A phenylalanine sits amid leucines on a helix of the target, a 2'-5' RNA ligase from Flavobacterium, with polar residues and a loop nearby. A nanobody was varied against this site, each design being compared with the best so far, the current lead. All structures and binding changes described here are a computer model's predictions rather than observations.

Target sequence: MKQIPMYSLVIFPYLEQQNLVKLFKKSLKTEIGWFGSFNSEAHITIINLESELALGLYLNRIKDFCKTITPHKVMFNSFNSFGNHTFYISPDDESQLYLNKIIITLHKFIGFEVKNANAHITIARGLDEERMKKAKQQFSSTIINFEFICNCICVRRFNEQTKQYSDIIEKINFK

Starting nanobody, numbered sequentially rather than by an antibody scheme: EVQLVESGGGVVQPGGSLRLSCVASRIISLSDAVAWYRQTPGNQRDWLATIFIFGITSYADSVKGRFTVSRDNAKNTVYLQMNSLRPEDTALYYCRDLERDYWGQGTLVTVSS

Structure prediction before any mutation:
């Protein structure tokens, strides 16, 4: 079973969009019960770091990389799934290319290879075929347009008491 | 302390229409997510539709295209417009504040000739 990374570095949509995803999760829970990521704030994961050692090794290089990123307006506008286990919100094509490039090039910059990236905002994890079908049906007519300026990455630490990445330790601005 | 009040139920013939209303009856506004449910005797409450902020909505397949949920923030009211009603739509209809998890007491809709 995979160990929980100590740090998760993410991009946040605007607060009102985070709050709306929280409401989507509440609406979904009434129909399929509790699911993974129910209590987490909406975010786009860029990179996870496993330990304090990993943070110490890579954080300054990640900051240097972020100084090269030009801020960009991004749009998330559709629902999608990864297999039968993860239901999420997808960016439009232009935003997908921008965000995926950040993920891939950041990993390469610090010495890792990521062949494929799929930047997304998770709604529900740990679903099965039946619950995924219900999630897709619930939102099949729902139109969303989450637009925000993507200009920073936030460093989050996993908090054992909350069981969430609730400790924001740093905000890394782009160019 | 906070009560949700549904209204607008009644008796209607098949093919008819009704508009249900849901309002917070005390000191606070309806939340940013309000859902409609219905219940027949001996069954669990079935979700029908949710309205979120910014006019964002979701619908159960059973009512998609026939029912429309809307909100009027000035009146602190959420509506359920029900068109093309069928006998199987006969039920007690509830609204629910999804943020606070409050329910109303229900309004009865009967569809029969």

## Design 1: positions 33, 52 and 56

Lysine in place of Ala33, asparagine in place of Phe52 and valine in place of Ile56 were together predicted to diminish binding sharply. No reliable pose emerged. In the starting design, Ala33 had touched target Leu23, Phe52 had nestled against target Leu20, Leu23, Phe24 and Ser27, and Ile56 had met target Phe24 and Ile144. Polar groups probably suited this greasy patch poorly, though no single swap could be blamed.

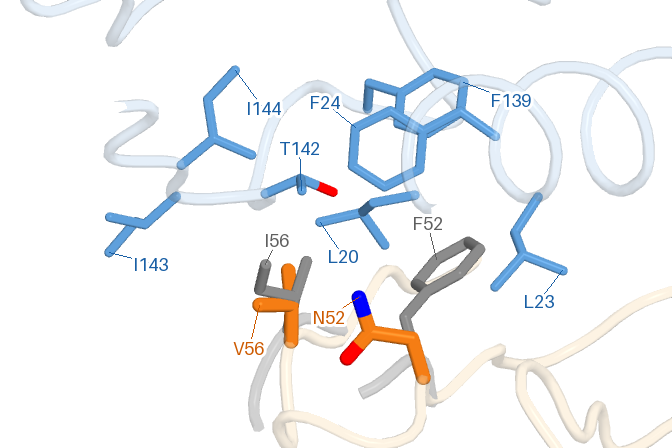
Asn52 and Val56 overlaid on the earlier pose near target Leu20, Leu23 and Phe24, with old side chains gray, new ones orange and target residues blue. Dashes in these pictures mark polar contacts in a single prediction; the text follows the consensus of the predictions, so the two can differ.

## Design 2: positions 58, 98 and 99

With glycine in place of Ser58, isoleucine in place of Leu98 and serine in place of Glu99, predicted binding was essentially unchanged. Gly58, like the serine, only grazed the target's loop. In CDR3, position 98 traded target Ser27 for Lys26 and Thr30, while position 99 loosened its hold on target Leu23. Binder Asp32 and Ile53 now leaned on that leucine, perhaps compensating. The swaps were not kept.

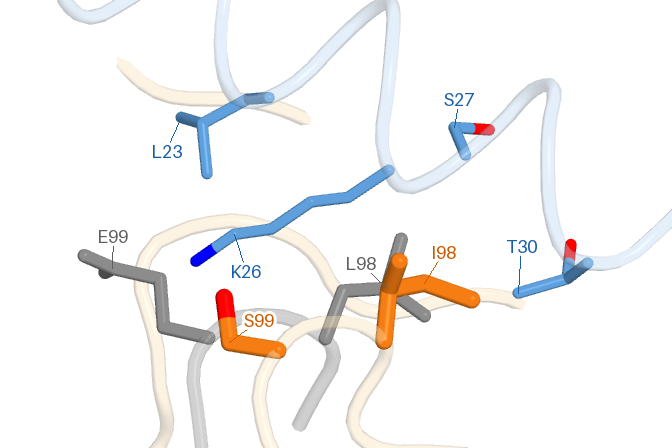
Ile98 and Ser99 beside target Leu23, Lys26, Ser27 and Thr30.

## Design 3: position 58

Threonine in place of Ser58 was far inferior by the score. The serine had brushed target Gln138, Ser141 and Thr142, whereas threonine pressed against target Phe139 and Thr142, and binder Tyr37 gained a hydrogen bond to target Glu31. These added contacts did not explain the loss, although a branched side chain may have been crowded here.

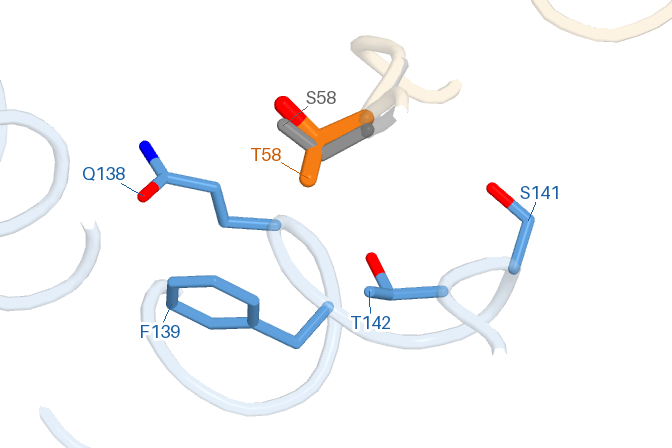
Threonine in place of Ser58, near target Gln138, Phe139, Ser141 and Thr142.

## Design 4: position 98

Predicted binding was greatly reduced by glutamate in place of Leu98. The leucine had rested on target Ser27, and the variant could not be placed with confidence. Shielding a carboxylate from water is costly without a compensating partner, which may have been the trouble.

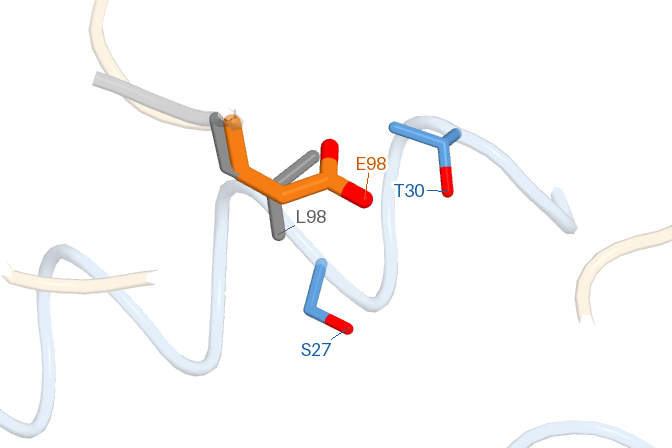
Glutamate in place of Leu98, overlaid on the earlier pose by target Ser27 and Thr30.

## Design 5: position 52

Serine in place of Phe52 was predicted to diminish binding severely. The complex had no dependable pose. Serine is too small and polar to cover target Leu20, Leu23 and Phe24 as the ring had, so this lone swap suggested that CDR2 was anchored here.

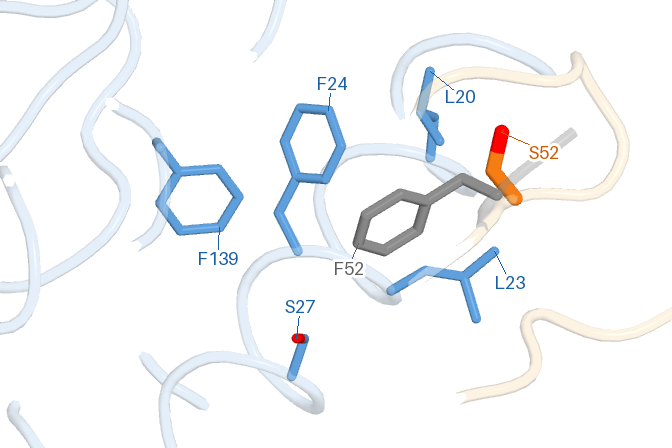
Serine in place of Phe52, overlaid on the earlier pose by target Leu20, Leu23 and Phe24.

## Design 6: positions 32, 54 and 99

A design with tryptophan in place of both Asp32 and Phe54, plus serine in place of Glu99, was much inferior by the score. Its placement was uncertain. Asp32 had skimmed target Leu23, Glu99 had lain against it, and Phe54 had met target Glu16. Ser99 had been tolerated in design 2, so suspicion fell on the bulky tryptophans, though neither was tried alone.

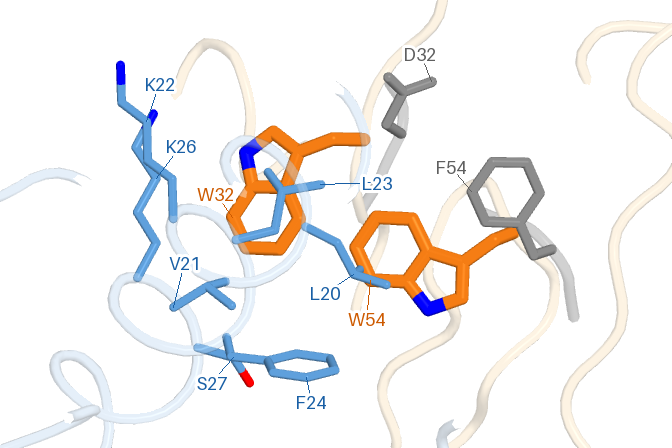
Trp32 and Trp54 overlaid on the earlier pose along the target stretch from Leu20 to Ser27.

## Design 7: position 52

Tyrosine in place of Phe52 left predicted binding about level. The ring still covered target Leu20, Leu23 and Phe24, and the contact with target Ser27 became a hydrogen bond. Binder Ser58 gained another to target Thr142. Keeping the ring apparently mattered most, while the new bonds may only have replaced bonds to water. The current lead retained phenylalanine.

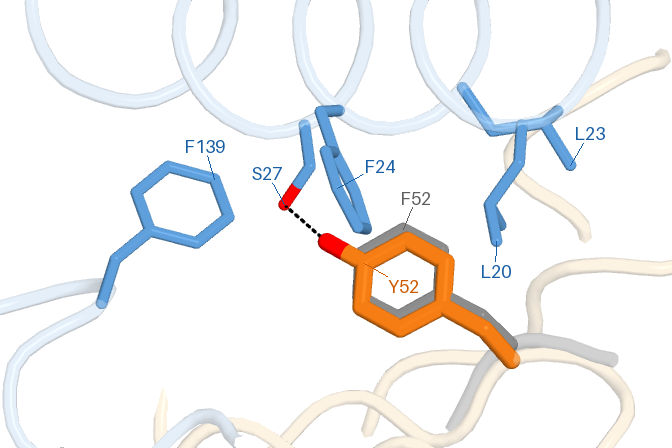
Tyrosine in place of Phe52, among target Leu20, Leu23, Phe24, Ser27 and Phe139.

## Design 8: position 58

With tyrosine in place of Ser58, predicted binding was steeply reduced. Where serine had lightly touched the target around Ser141, the large ring yielded no trustworthy pose. Together with the threonine result and the glycine tolerated in design 2, this suggested little spare room.

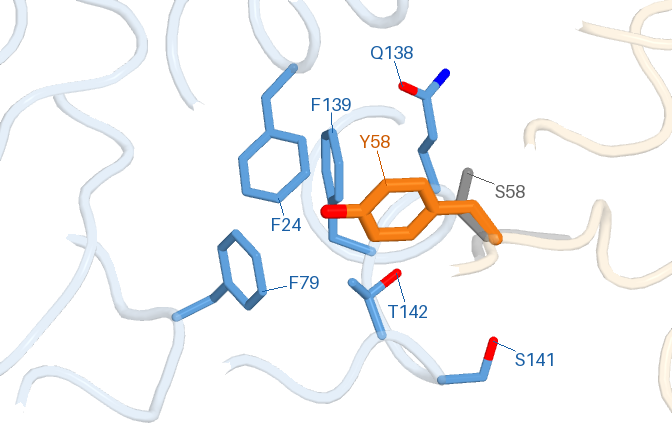
Tyrosine in place of Ser58, overlaid on the earlier pose near target Gln138, Phe139 and Thr142.

## Design 9: position 28

Valine in place of Ile28 was superior by the score. Neither side chain at this CDR1 position made lasting contact with the target, although binder Asp61 gained a hydrogen bond to target Gln137. Any effect was presumably indirect, and the contacts did not reveal how it arose. This design became the current lead.

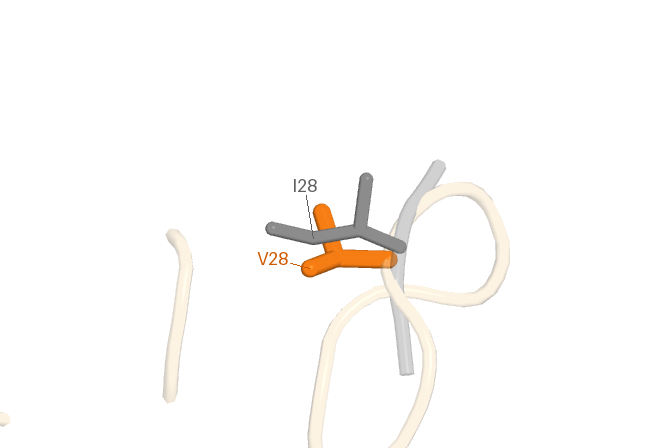
Valine in place of Ile28, with no target residue close enough to be drawn.

## Design 10: position 56

Phenylalanine in place of Ile56 was predicted to diminish binding heavily. Isoleucine had fitted against target Phe24 and Ile144, but the variant lacked a credible pose. Both side chains are hydrophobic, so the ring's size and shape were the likelier problem.

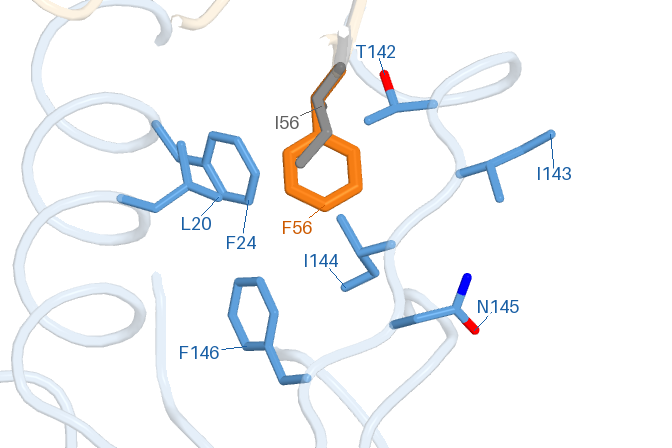
Phenylalanine in place of Ile56, overlaid on the earlier pose near target Leu20, Phe24 and Ile144.

## Design 11: position 98

Phenylalanine in place of Leu98 proved far inferior by the score. The ring kept the contact with target Ser27 and reached target Thr30, and binder Tyr37 bonded to target Glu31. However, binder Thr50 lost its hydrogen bond to target Ser27, and binder Glu99 slipped off target Leu23. The extra bulk may have displaced its neighbors.

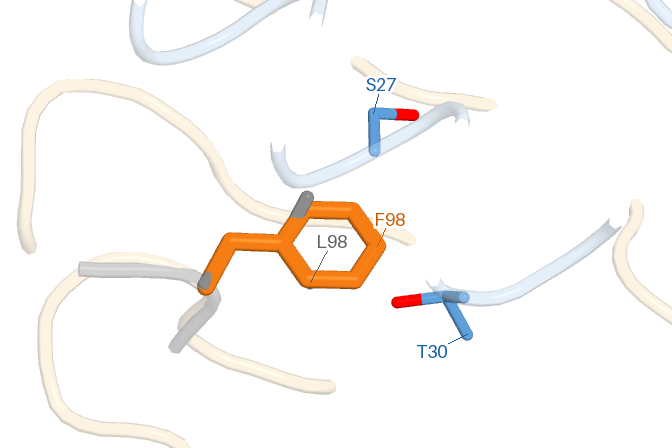
Phenylalanine in place of Leu98, beside target Ser27 and Thr30.

## Design 12: positions 52, 54 and 58

Predicted binding was drastically reduced with leucine in place of Phe52, isoleucine in place of Phe54 and arginine in place of Ser58. No convincing pose remained. The swaps removed the rings from the target's hydrophobic patch and from its Glu16, and put a long, charged side chain where serine had met target Gln138. Any of them could have been responsible.

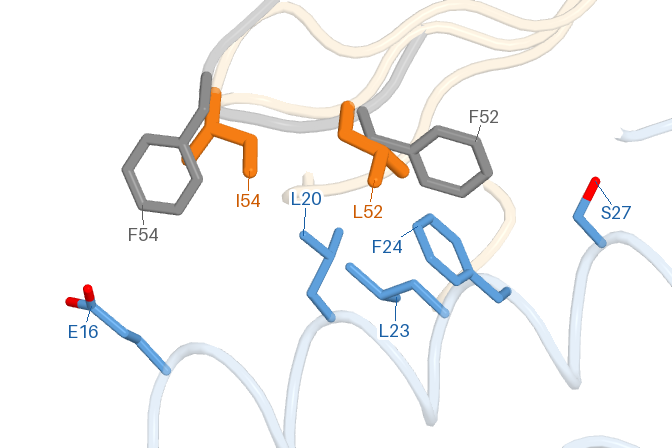
Leu52 and Ile54 overlaid on the earlier pose by target Glu16, Leu20, Leu23 and Phe24.

## Design 13: position 53

Proline in place of Ile53 was predicted to boost binding. Isoleucine had hardly reached target Leu20, whereas proline sat against both Leu20 and Leu23, and binder Phe52 added target Phe139 to its contacts. Proline restricts the backbone, so it may have steadied CDR2 while offering a compact nonpolar surface. The swap joined Val28 in the current lead.

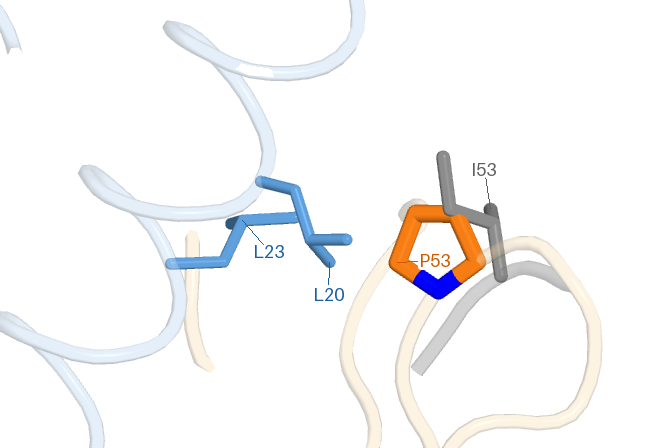
Proline in place of Ile53, next to target Leu20 and Leu23.

## Design 14: position 98

Valine in place of Leu98 made no appreciable difference to predicted binding. It kept the contact with target Ser27 and added target Lys26. Binder Tyr37 moved its hydrogen bond from target Thr30 to Glu31, while binder Arg96 took over at Thr30. This looked like an even exchange, and the current lead stood.

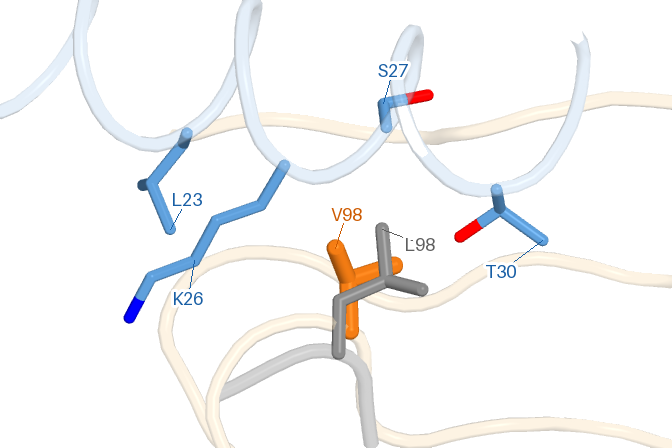
Valine in place of Leu98, near target Leu23, Lys26, Ser27 and Thr30.

## Design 15: positions 34, 56 and 98

With methionine in place of Val34 and valine in place of both Ile56 and Leu98, predicted binding was improved. Position 34 had no persistent target contact before or after. Val56 kept target Phe24 but gave up Leu20 and Ile144, and Val98 again added target Lys26. Binder Asp32 settled on target Leu23 and binder Tyr37 engaged target Glu31, while Pro53 left target Leu20. Val98 alone had been neutral, so the gain probably involved the other swaps, separately or in combination. All three were kept.

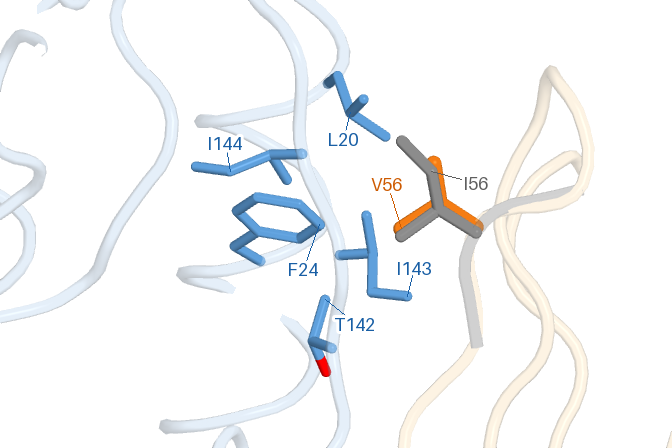
Valine in place of Ile56, near target Leu20, Phe24 and Ile144.

## What this target wants

The best design overall was design 15, carrying Val28, Met34, Pro53, Val56 and Val98. It had a confidently modelled interface and was far superior to the start by the score.

Final sequence: EVQLVESGGGVVQPGGSLRLSCVASRIVSLSDAMAWYRQTPGNQRDWLATIFPFGVTSYADSVKGRFTVSRDNAKNTVYLQMNSLRPEDTALYYCRDVERDYWGQGTLVTVSS

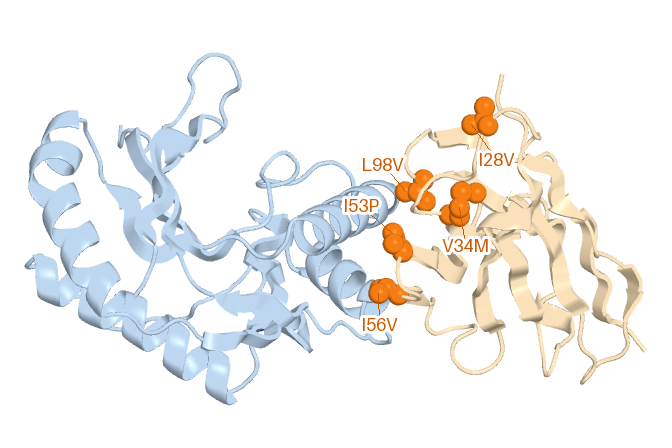
The final complex, with the target pale blue, the binder pale orange and side chains that differ from the start as orange spheres.

The predictions favored an aromatic ring, phenylalanine or tyrosine, at binder position 52 to cover target Leu20, Leu23 and Phe24. Beside it they favored proline at 53, and modest aliphatic side chains at 56, against target Phe24, and at 98, against target Lys26 and Ser27. Valine at 28 helped without a steady contact of its own.

Around this core, binder Tyr37 and Trp47 met target Glu31, the backbone of binder Thr57 bonded to target Thr142, binder Lys64 bonded to target Ser140, and binder Glu99 formed a salt bridge with target Lys26. None of these residues was varied alone, so their individual worth remained unknown.

The predictions disfavored a small polar residue at binder position 52, a bulky ring at 56 or 98, glutamate at 98, and the larger replacements tried for Ser58. Added contacts alone were no guarantee of better predicted binding.